# Fitting a nanobody to a reverse transcriptase-like protein

How can a binder satisfy a surface where charged, polar and hydrophobic groups lie side by side? This site on a reverse transcriptase-like protein from an Actinomycetes bacterium combines an acidic loop, neighbouring strands and a helix bearing both leucines and aspartates. Burying hydrophobic surface is generally favorable, but each polar group stripped of water needs a new partner.

Target sequence: MEVDLCRLLRQAPARPDRQPVVVVVRLFTDGGARGNPGPAAYAYVLEREDGEVLASEGRAIGVATNNVAEYSGLVEGLRKAIELGLTHVELVSDSELMVKQMRGEYRVKNEGLKELFLEASRLARTVGTVEYRHVRREQNKLADQLVNDALDAAE

Starting nanobody: QVQLQESGGGLVQAGGSLRLSCAASGTTISNYAMGWYRQAPGKQREWVAGILTDRNTFYADFVKGRFTISRDNAKNTVFLQMNSLKPEDTAVYYCNRFRAPNFEPLGPWGKGTQVTVSS

Predicted structure:
């Protein structure tokens, strides 16, 4: 839910239906490796607020670290969002590191992650508005299952 | 209004099979993840299986290898093939659309279909 002063003032809270409808699309992502590094996969799910699935994918990416897999899910999810013409996305991830890096709260020091971080940043700018929310792993089960299924299929 | 109608339940001996169907109206299921849930007497409703729009499938651990979820988008229908049934599978079975992040049902619920497995 995005709140800004301009929107609040113009649409003073007489009723919720007087505000512009903000189409919030959630981008759930996950990534993981069996070993670090090891066989790795990413997943994303793009979903409207009413539960309509716009796109989803789980895909093995070969040998990589957990953090590379996490960033791969973000990059590929944002690419799909751009393909679908989406301009406002809420990213939901259980990678606290990635969320804080994308919010500008942590620096990206790892050279192998810098390229993915820069690409994700470029894609997020192309989308327009991307918000980042960290959740615990237990609150991201669908994306986690897509990762595990992709790893199982690649065995 | 979304309406879900489950069918195909019944009484079956342990080790037997049943095929459940869920016909949806008031929505086009092709755009939604679909799932099966069950509720045994005195227990909370629990998720059993799910199928995404790309037909990728997921199963709770207690049914893996025994149940198969499928969908026929042209008929707006979801199925649950239940093999190797055990008495502990006895429950009312429901379908629903679900959402990320954790297989959350969208509602509303249908009446369900009773599955009873005798030993």
């Amino acid at each position: 839910m995005e709140v800004d002063l301009c929107r609040l003032l113009r649409q003073a809270p007489a009723r919720p239906d007087r505000q512009p409808v903000v189409v919030v699309v959630r981008l759930f992502t996950d990534g993981g490796a069996r070993g670090n590094p090891g066989p790795a996969a990413y997943a994303y799910v793009l979903e409207r607020e009413d539960g309509e699935v716009l796109a989803s994918e789980g895909r093995a990416i070969g040998v990589a670290t957990n953090n590379v897999a996490e960033y791969s899910g973000l990059v590929e999810g944002l690419r799909k969002a751009i393909e679908l013409g989406l301009t406002h996305v809420e990213l939901v991830s259980d990678s606290e590191l990635m969320v804080k890096q994308m919010r500008g709260e942590y620096r990206v020091k790892n050279e192998g992650l810098k390229e993915l971080f820069l690409e994700a940043s470029r894609l997020a700018r192309t989308v327009g508005t991307v918000e980042y929310r960290h959740v615990r792993r237990e609150q991201n089960k669908l994306a986690d299952q897509l990762v595990n299924d992709a790893l199982d299929a690649a065995e | 209004q979304v309406q879900l109608q489950e069918s195909g339940g019944g009484l079956v001996q342990a080790g037997g099979s049943l095929r459940l169907s869920c016909a949806a109206s008031g929505t086009t299921i092709s755009n939604y993840a679909m799932g099966w849930y069950r509720q045994a007497p005195g227990k909370q409703r629990e998720w059993v299986a799910g199928i995404l729009t790309d037909r990728n499938t997921f199963y709770a651990d207690f049914v893996k290898g025994r149940f198969t979820i499928s969908r026929d988008n042209a008929k707006n229908t979801v199925f649950l093939q239940m093999n190797s049934l055990k008495p502990e599978d006895t429950a009312v079975y429901y379908c629903n659309r679900f959402r990320a992040p954790n297989f959350e049902p969208l509602g509303p619920w249908g009446k369900g279909t009773q599955v009873t497995v005798s030993s």

All structures and outcomes here are computed predictions, untested by experiment. Residues are numbered sequentially along each chain, not by an antibody scheme. Each trial makes one replacement in the template, the best design so far.

## CDR1 and the acidic loop

In the first trial, N31R is set against the starting template, and its predicted binding is superior. The binder's Asn31 rests against target Glu52 and shares a backbone hydrogen bond with target Val53. Arginine keeps these contacts and adds a salt bridge to Glu52, so better engagement of that carboxylate plausibly explains the gain. N31R enters the template.

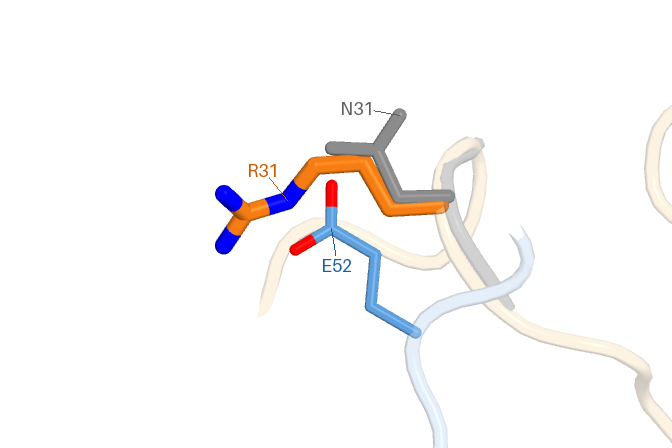
N31R beside target Glu52, with the old side chain gray, the new one orange and target residues blue. Throughout, dashed lines are the polar contacts of just the one model drawn; the text follows the consensus of the predictions, so the two can differ.

## CDR3 and CDR2 around the helix

Carrying N102D, the binder is predicted to bind more weakly than the template. In CDR3, Asn102 hydrogen-bonds to the target backbone at Glu138, Asn140 and Lys141. Aspartate still lies against Gln139 and Lys141 but bonds only to Lys141. Unlike an amide, a carboxylate cannot donate hydrogen bonds, which probably suits this stretch of backbone less well. Asn102 stays.

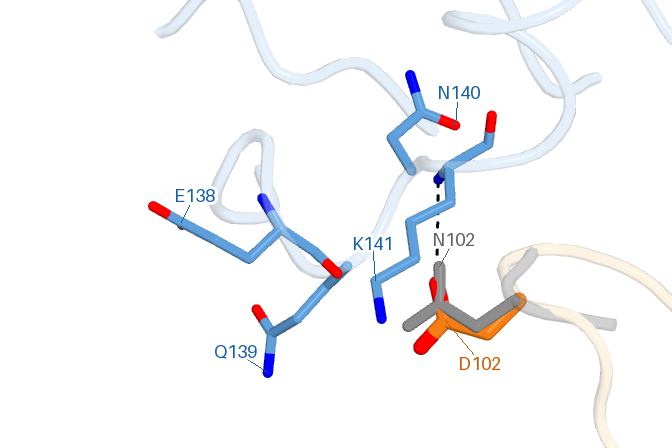
N102D with target Glu138, Gln139, Asn140 and Lys141.

Introduced into CDR2, F58T improves the predicted affinity. Phe58 lies across the target helix, touching Leu142, Gln145, Leu146 and Asp149. Threonine exchanges this packing for a hydrogen bond to Asp149. Elsewhere, binder Thr53 bonds to the backbone of target Val53, the backbone of binder Tyr59 bonds to target Gln145, and framework Lys64 forms a salt bridge with target Asp149. The smaller side chain may let these polar partners approach. F58T is carried forward.

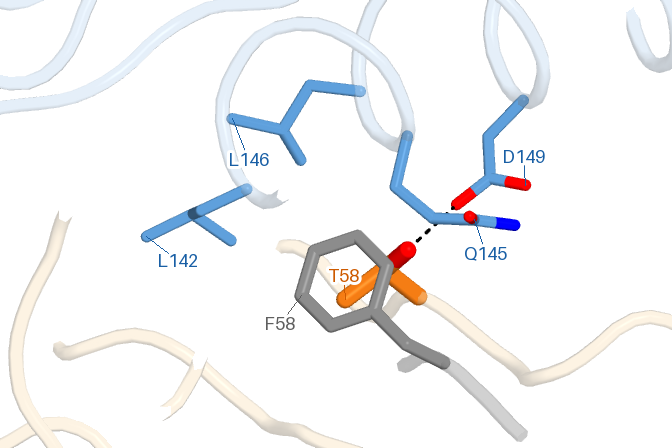
F58T facing target Leu142, Gln145, Leu146 and Asp149.

With A100L, the modelled interaction suffers severely. The binder's Ala100 sits against target Phe28 while its backbone bonds to target Glu47. The leucine variant cannot be placed reliably on the target, so its contacts are unknown. A reasonable inference is that the space fits a methyl group but not a larger, branched chain. Ala100 remains.

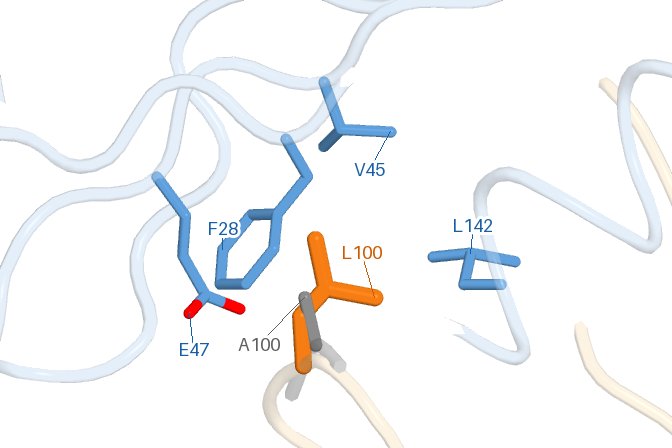
A100L with target Phe28, Val45, Glu47 and Leu142.

If T58R is made, binding is expected to be far poorer. Thr58 hydrogen-bonds to target Asp149, and arginine could in principle pair with that acid, yet no dependable bound arrangement emerges. Since phenylalanine also does worse than threonine, size may matter more here than complementary charge. The template keeps Thr58.

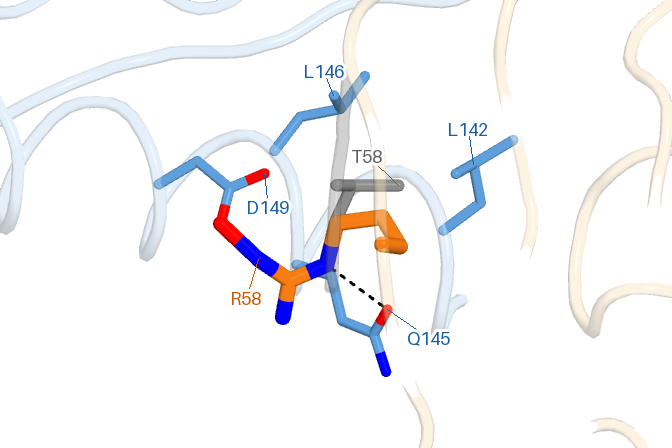
T58R with target Leu142, Gln145, Leu146 and Asp149.

## CDR3 and the target's loops

In predicted binding, the P101S variant is improved. Serine, like proline, touches target Phe28 and Gln139, but its backbone pairs with Asn140 and Lys141 instead of Lys141 and Leu142. Binder Ala100 takes over the backbone bond to Leu142 and meets target Val45, while binder Thr58 gains a bond to target Gln145.

In exchange, binder Asp54 loses its bond to target Ser56, and binder Arg99 loses its salt bridge to target Glu47 and its contact with Gly51. Removing the proline ring frees a backbone NH and may let the loop settle more favorably overall. P101S joins the template.

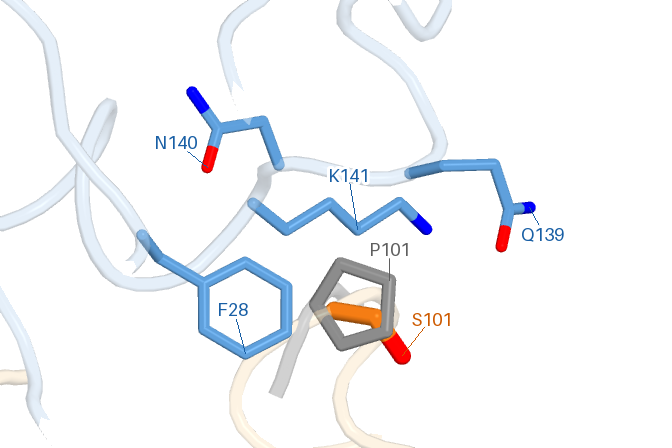
P101S beside target Phe28, Gln139, Asn140 and Lys141.

Set against this template, S101R shows superior computed binding. Arginine preserves serine's packing and backbone pairing and adds a hydrogen bond to target Gln139. Its flexible stem and polar tip probably allow the extra bond without disturbing the loop. S101R is adopted.

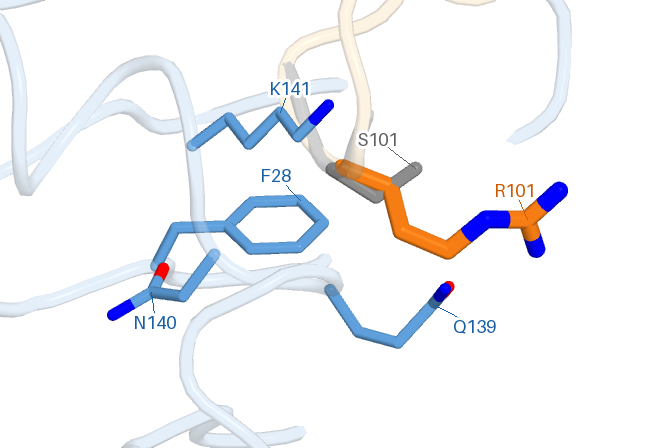
S101R beside target Phe28, Gln139, Asn140 and Lys141.

Carrying L106Y, the binder forms a weaker predicted interaction than the template. Leu106 only grazes target Asp50 and Gly51, whereas tyrosine lies against Gly51 and bonds to its backbone. However, binder Arg101 loses its bond to target Gln139 and comes near the like charge of target Arg26. The local gain seems to be outweighed elsewhere in CDR3, and Leu106 stays.

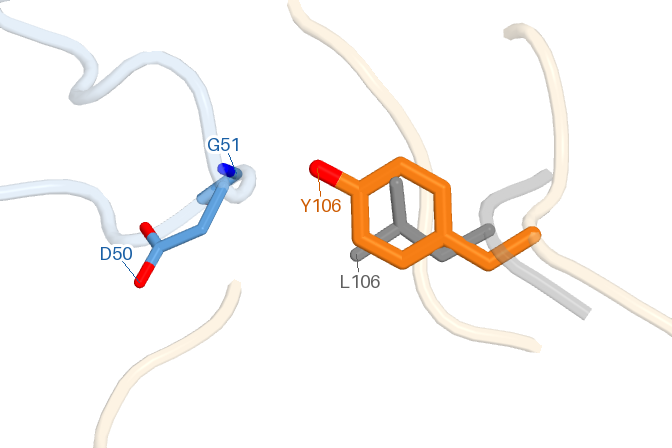
L106Y near target Asp50 and Gly51.

## CDR2 and the strand beyond the acidic loop

Introduced into the binder, T53S compromises the predicted affinity. Both residues hydrogen-bond to the backbone of target Val53, but serine lacks threonine's methyl group and no longer packs against that valine. Binder Asp54 regains its bond to target Ser56, while binder Thr58 loses its bond to target Gln145. The missing packing is a likely cause, and Thr53 is retained.

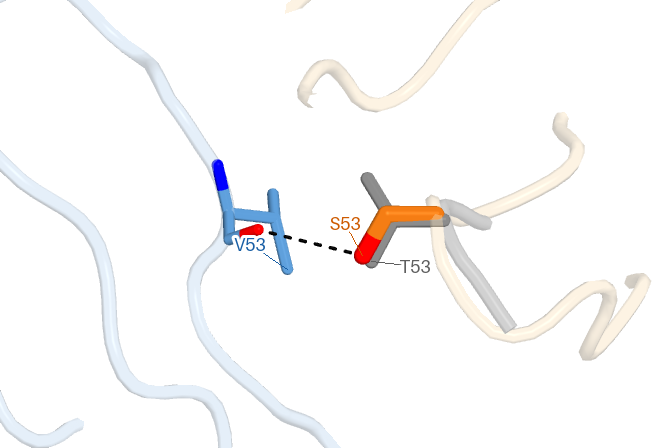
T53S next to target Val53.

The modelled interaction is essentially unaffected by D54N. Asp54 makes only marginal contact with target Ser56, while asparagine bonds to its backbone. The new bond may simply repay the cost of displacing water. The template keeps Asp54.

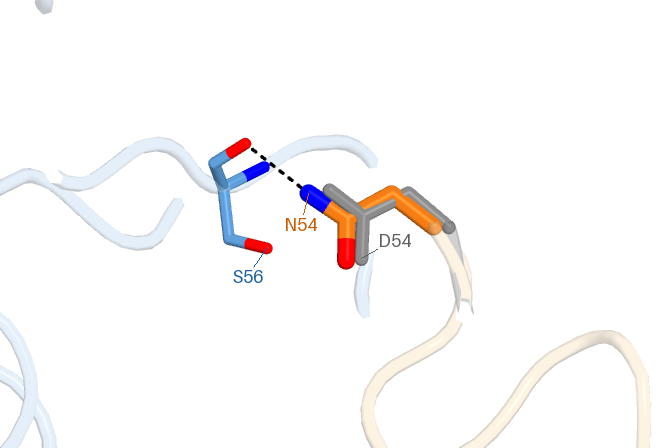
D54N next to target Ser56.

## Side chains of CDR3 and CDR1

If F103Y is made, binding is expected to be poorer. Phe103 rests on target Lys141 and Leu142. Tyrosine keeps that packing and bonds to the Lys141 backbone, while binder Thr58 loses its bond to target Gln145. Accommodating the hydroxyl may shift the binder, though the contacts do not settle the cause. Phe103 stays.

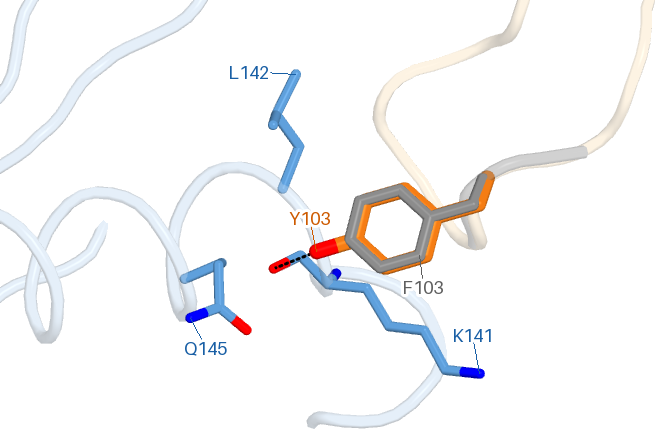
F103Y with target Lys141, Leu142 and Gln145.

In predicted binding, the I29V variant is about unchanged. Neither side chain makes a lasting target contact from this CDR1 position, which fits the neutral result. Ile29 remains.

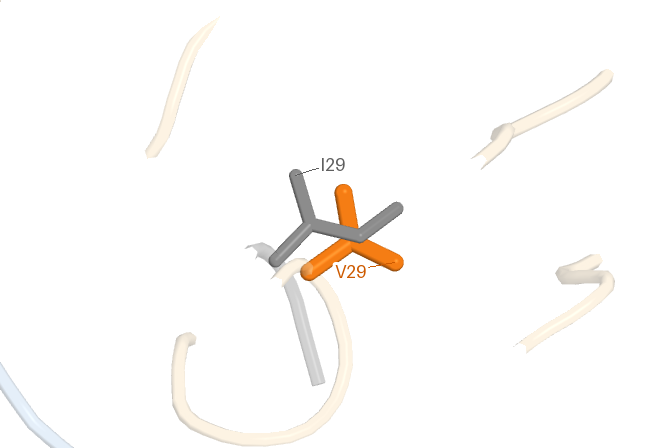
I29V, with no target residue close enough to be drawn.

Set against the template, R101Y shows far inferior computed binding. Tyrosine still touches target Phe28 and Gln139 and bonds to Gln139, but the backbone pairing with Asn140 and Lys141 disappears. Binder Asn102 gains a backbone bond to Gln139, yet binder Ala100 and Thr53 lose their bonds to target Leu142 and Val53, respectively, and binder Thr58 stops packing against target Gln145. The broad, rigid ring probably displaces the loop, with effects reaching CDR2. Arg101 is kept.

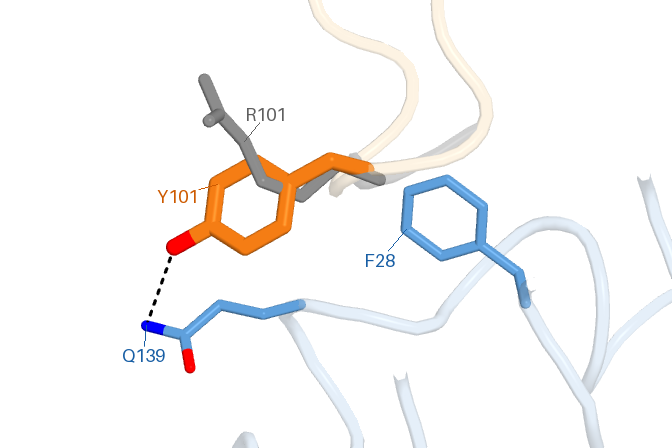
R101Y beside target Phe28 and Gln139.

Carrying L106F, the binder roughly matches the template in predicted binding. Phenylalanine lies against target Gly51, which leucine only brushes. Binder Arg99 recovers its salt bridge to target Glu47, and binder Thr58 loses its bond to target Gln145, perhaps an even trade. A ring is thus tolerated, suggesting that the hydroxyl underlies tyrosine's penalty here. Leu106 stays.

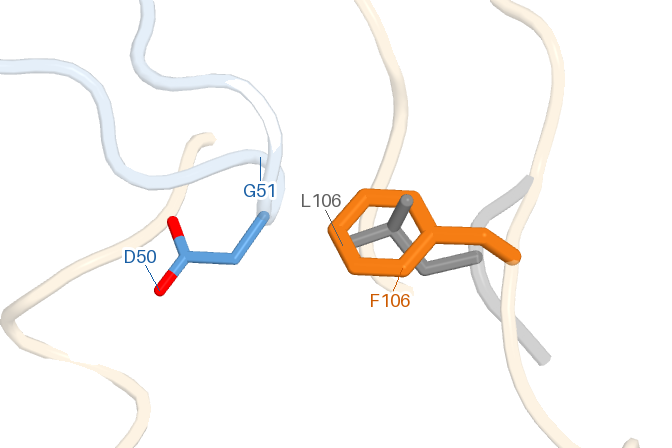
L106F near target Asp50 and Gly51.

## Target contacts along CDR2 and CDR1

Introduced into CDR2, Y59P severely compromises the predicted affinity. Tyr59 bonds to target Gln145 through its backbone, while proline scarcely reaches that residue. Binder Thr58 also loses its bonds to target Gln145 and Asp149, as does binder Thr53 to target Val53. Proline lacks an amide hydrogen and restricts backbone angles, so it probably distorts this whole segment. Tyr59 is retained.

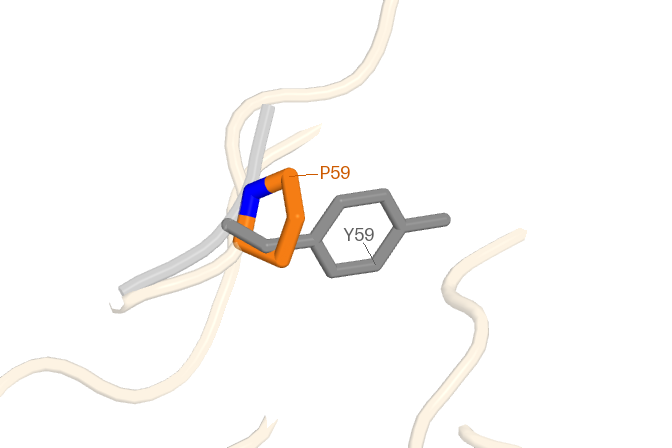
Y59P, with no target residue near enough to be shown.

The modelled interaction is largely unaffected by R31T. In the current template, Arg31 touches target Glu52 without the earlier salt bridge and pairs with the backbone of target Val53. Threonine keeps these contacts and hydrogen-bonds to Glu52. Positive charge therefore seems dispensable when another group can engage that acid. Arg31 remains.

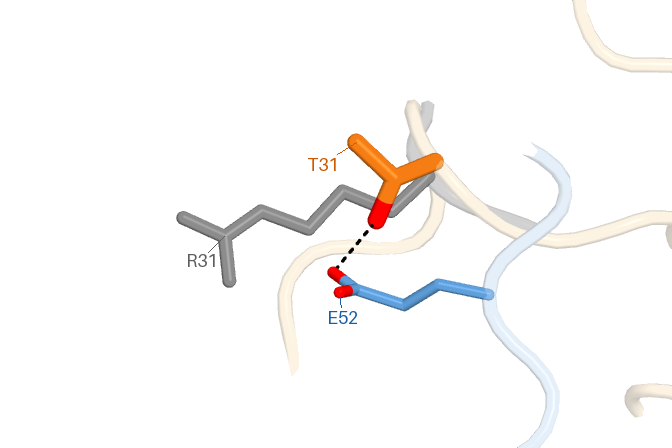
R31T beside target Glu52.

## The whole interface

The best design carries N31R, F58T and P101R, the last reached by way of serine. It is predicted to bind far better than the starting nanobody, and its interface is modelled with confidence.

Final sequence: QVQLQESGGGLVQAGGSLRLSCAASGTTISRYAMGWYRQAPGKQREWVAGILTDRNTTYADFVKGRFTISRDNAKNTVFLQMNSLKPEDTAVYYCNRFRARNFEPLGPWGKGTQVTVSS

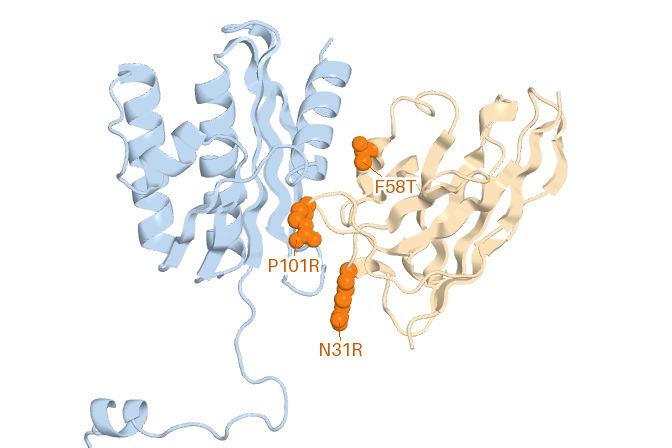
The final complex, with the target pale blue, the binder pale orange and side chains that differ from the start as orange spheres.

The predictions favor a CDR3 whose backbone pairs with the target from Asn140 to Leu142. On the binder, this goes with a small Ala100 against target Phe28 and Val45, a flexible Arg101 bonded to target Gln139, and a nonpolar Phe103 ring over target Lys141 and Leu142. Asparagine is preferred to aspartate at binder position 102, although its early contacts are not evident in the final complex.

In CDR2, they favor threonine at 53 for bonding and packing with target Val53, and a small polar Thr58 facing target Gln145 and Asp149. The binder's Tyr59 backbone also holds Gln145, and framework Lys64 pairs with target Asp149 and Asp152. In CDR1, arginine or threonine at 31 suits target Glu52.

The replacements to avoid most are bulky side chains at binder positions 58 and 100, tyrosine at 101 and proline at 59. Serine at 53 and tyrosine at 103 or 106 are also disfavored. An added hydrogen bond does not by itself improve predicted binding to this target, so each should be judged together with what changes across the rest of the interface.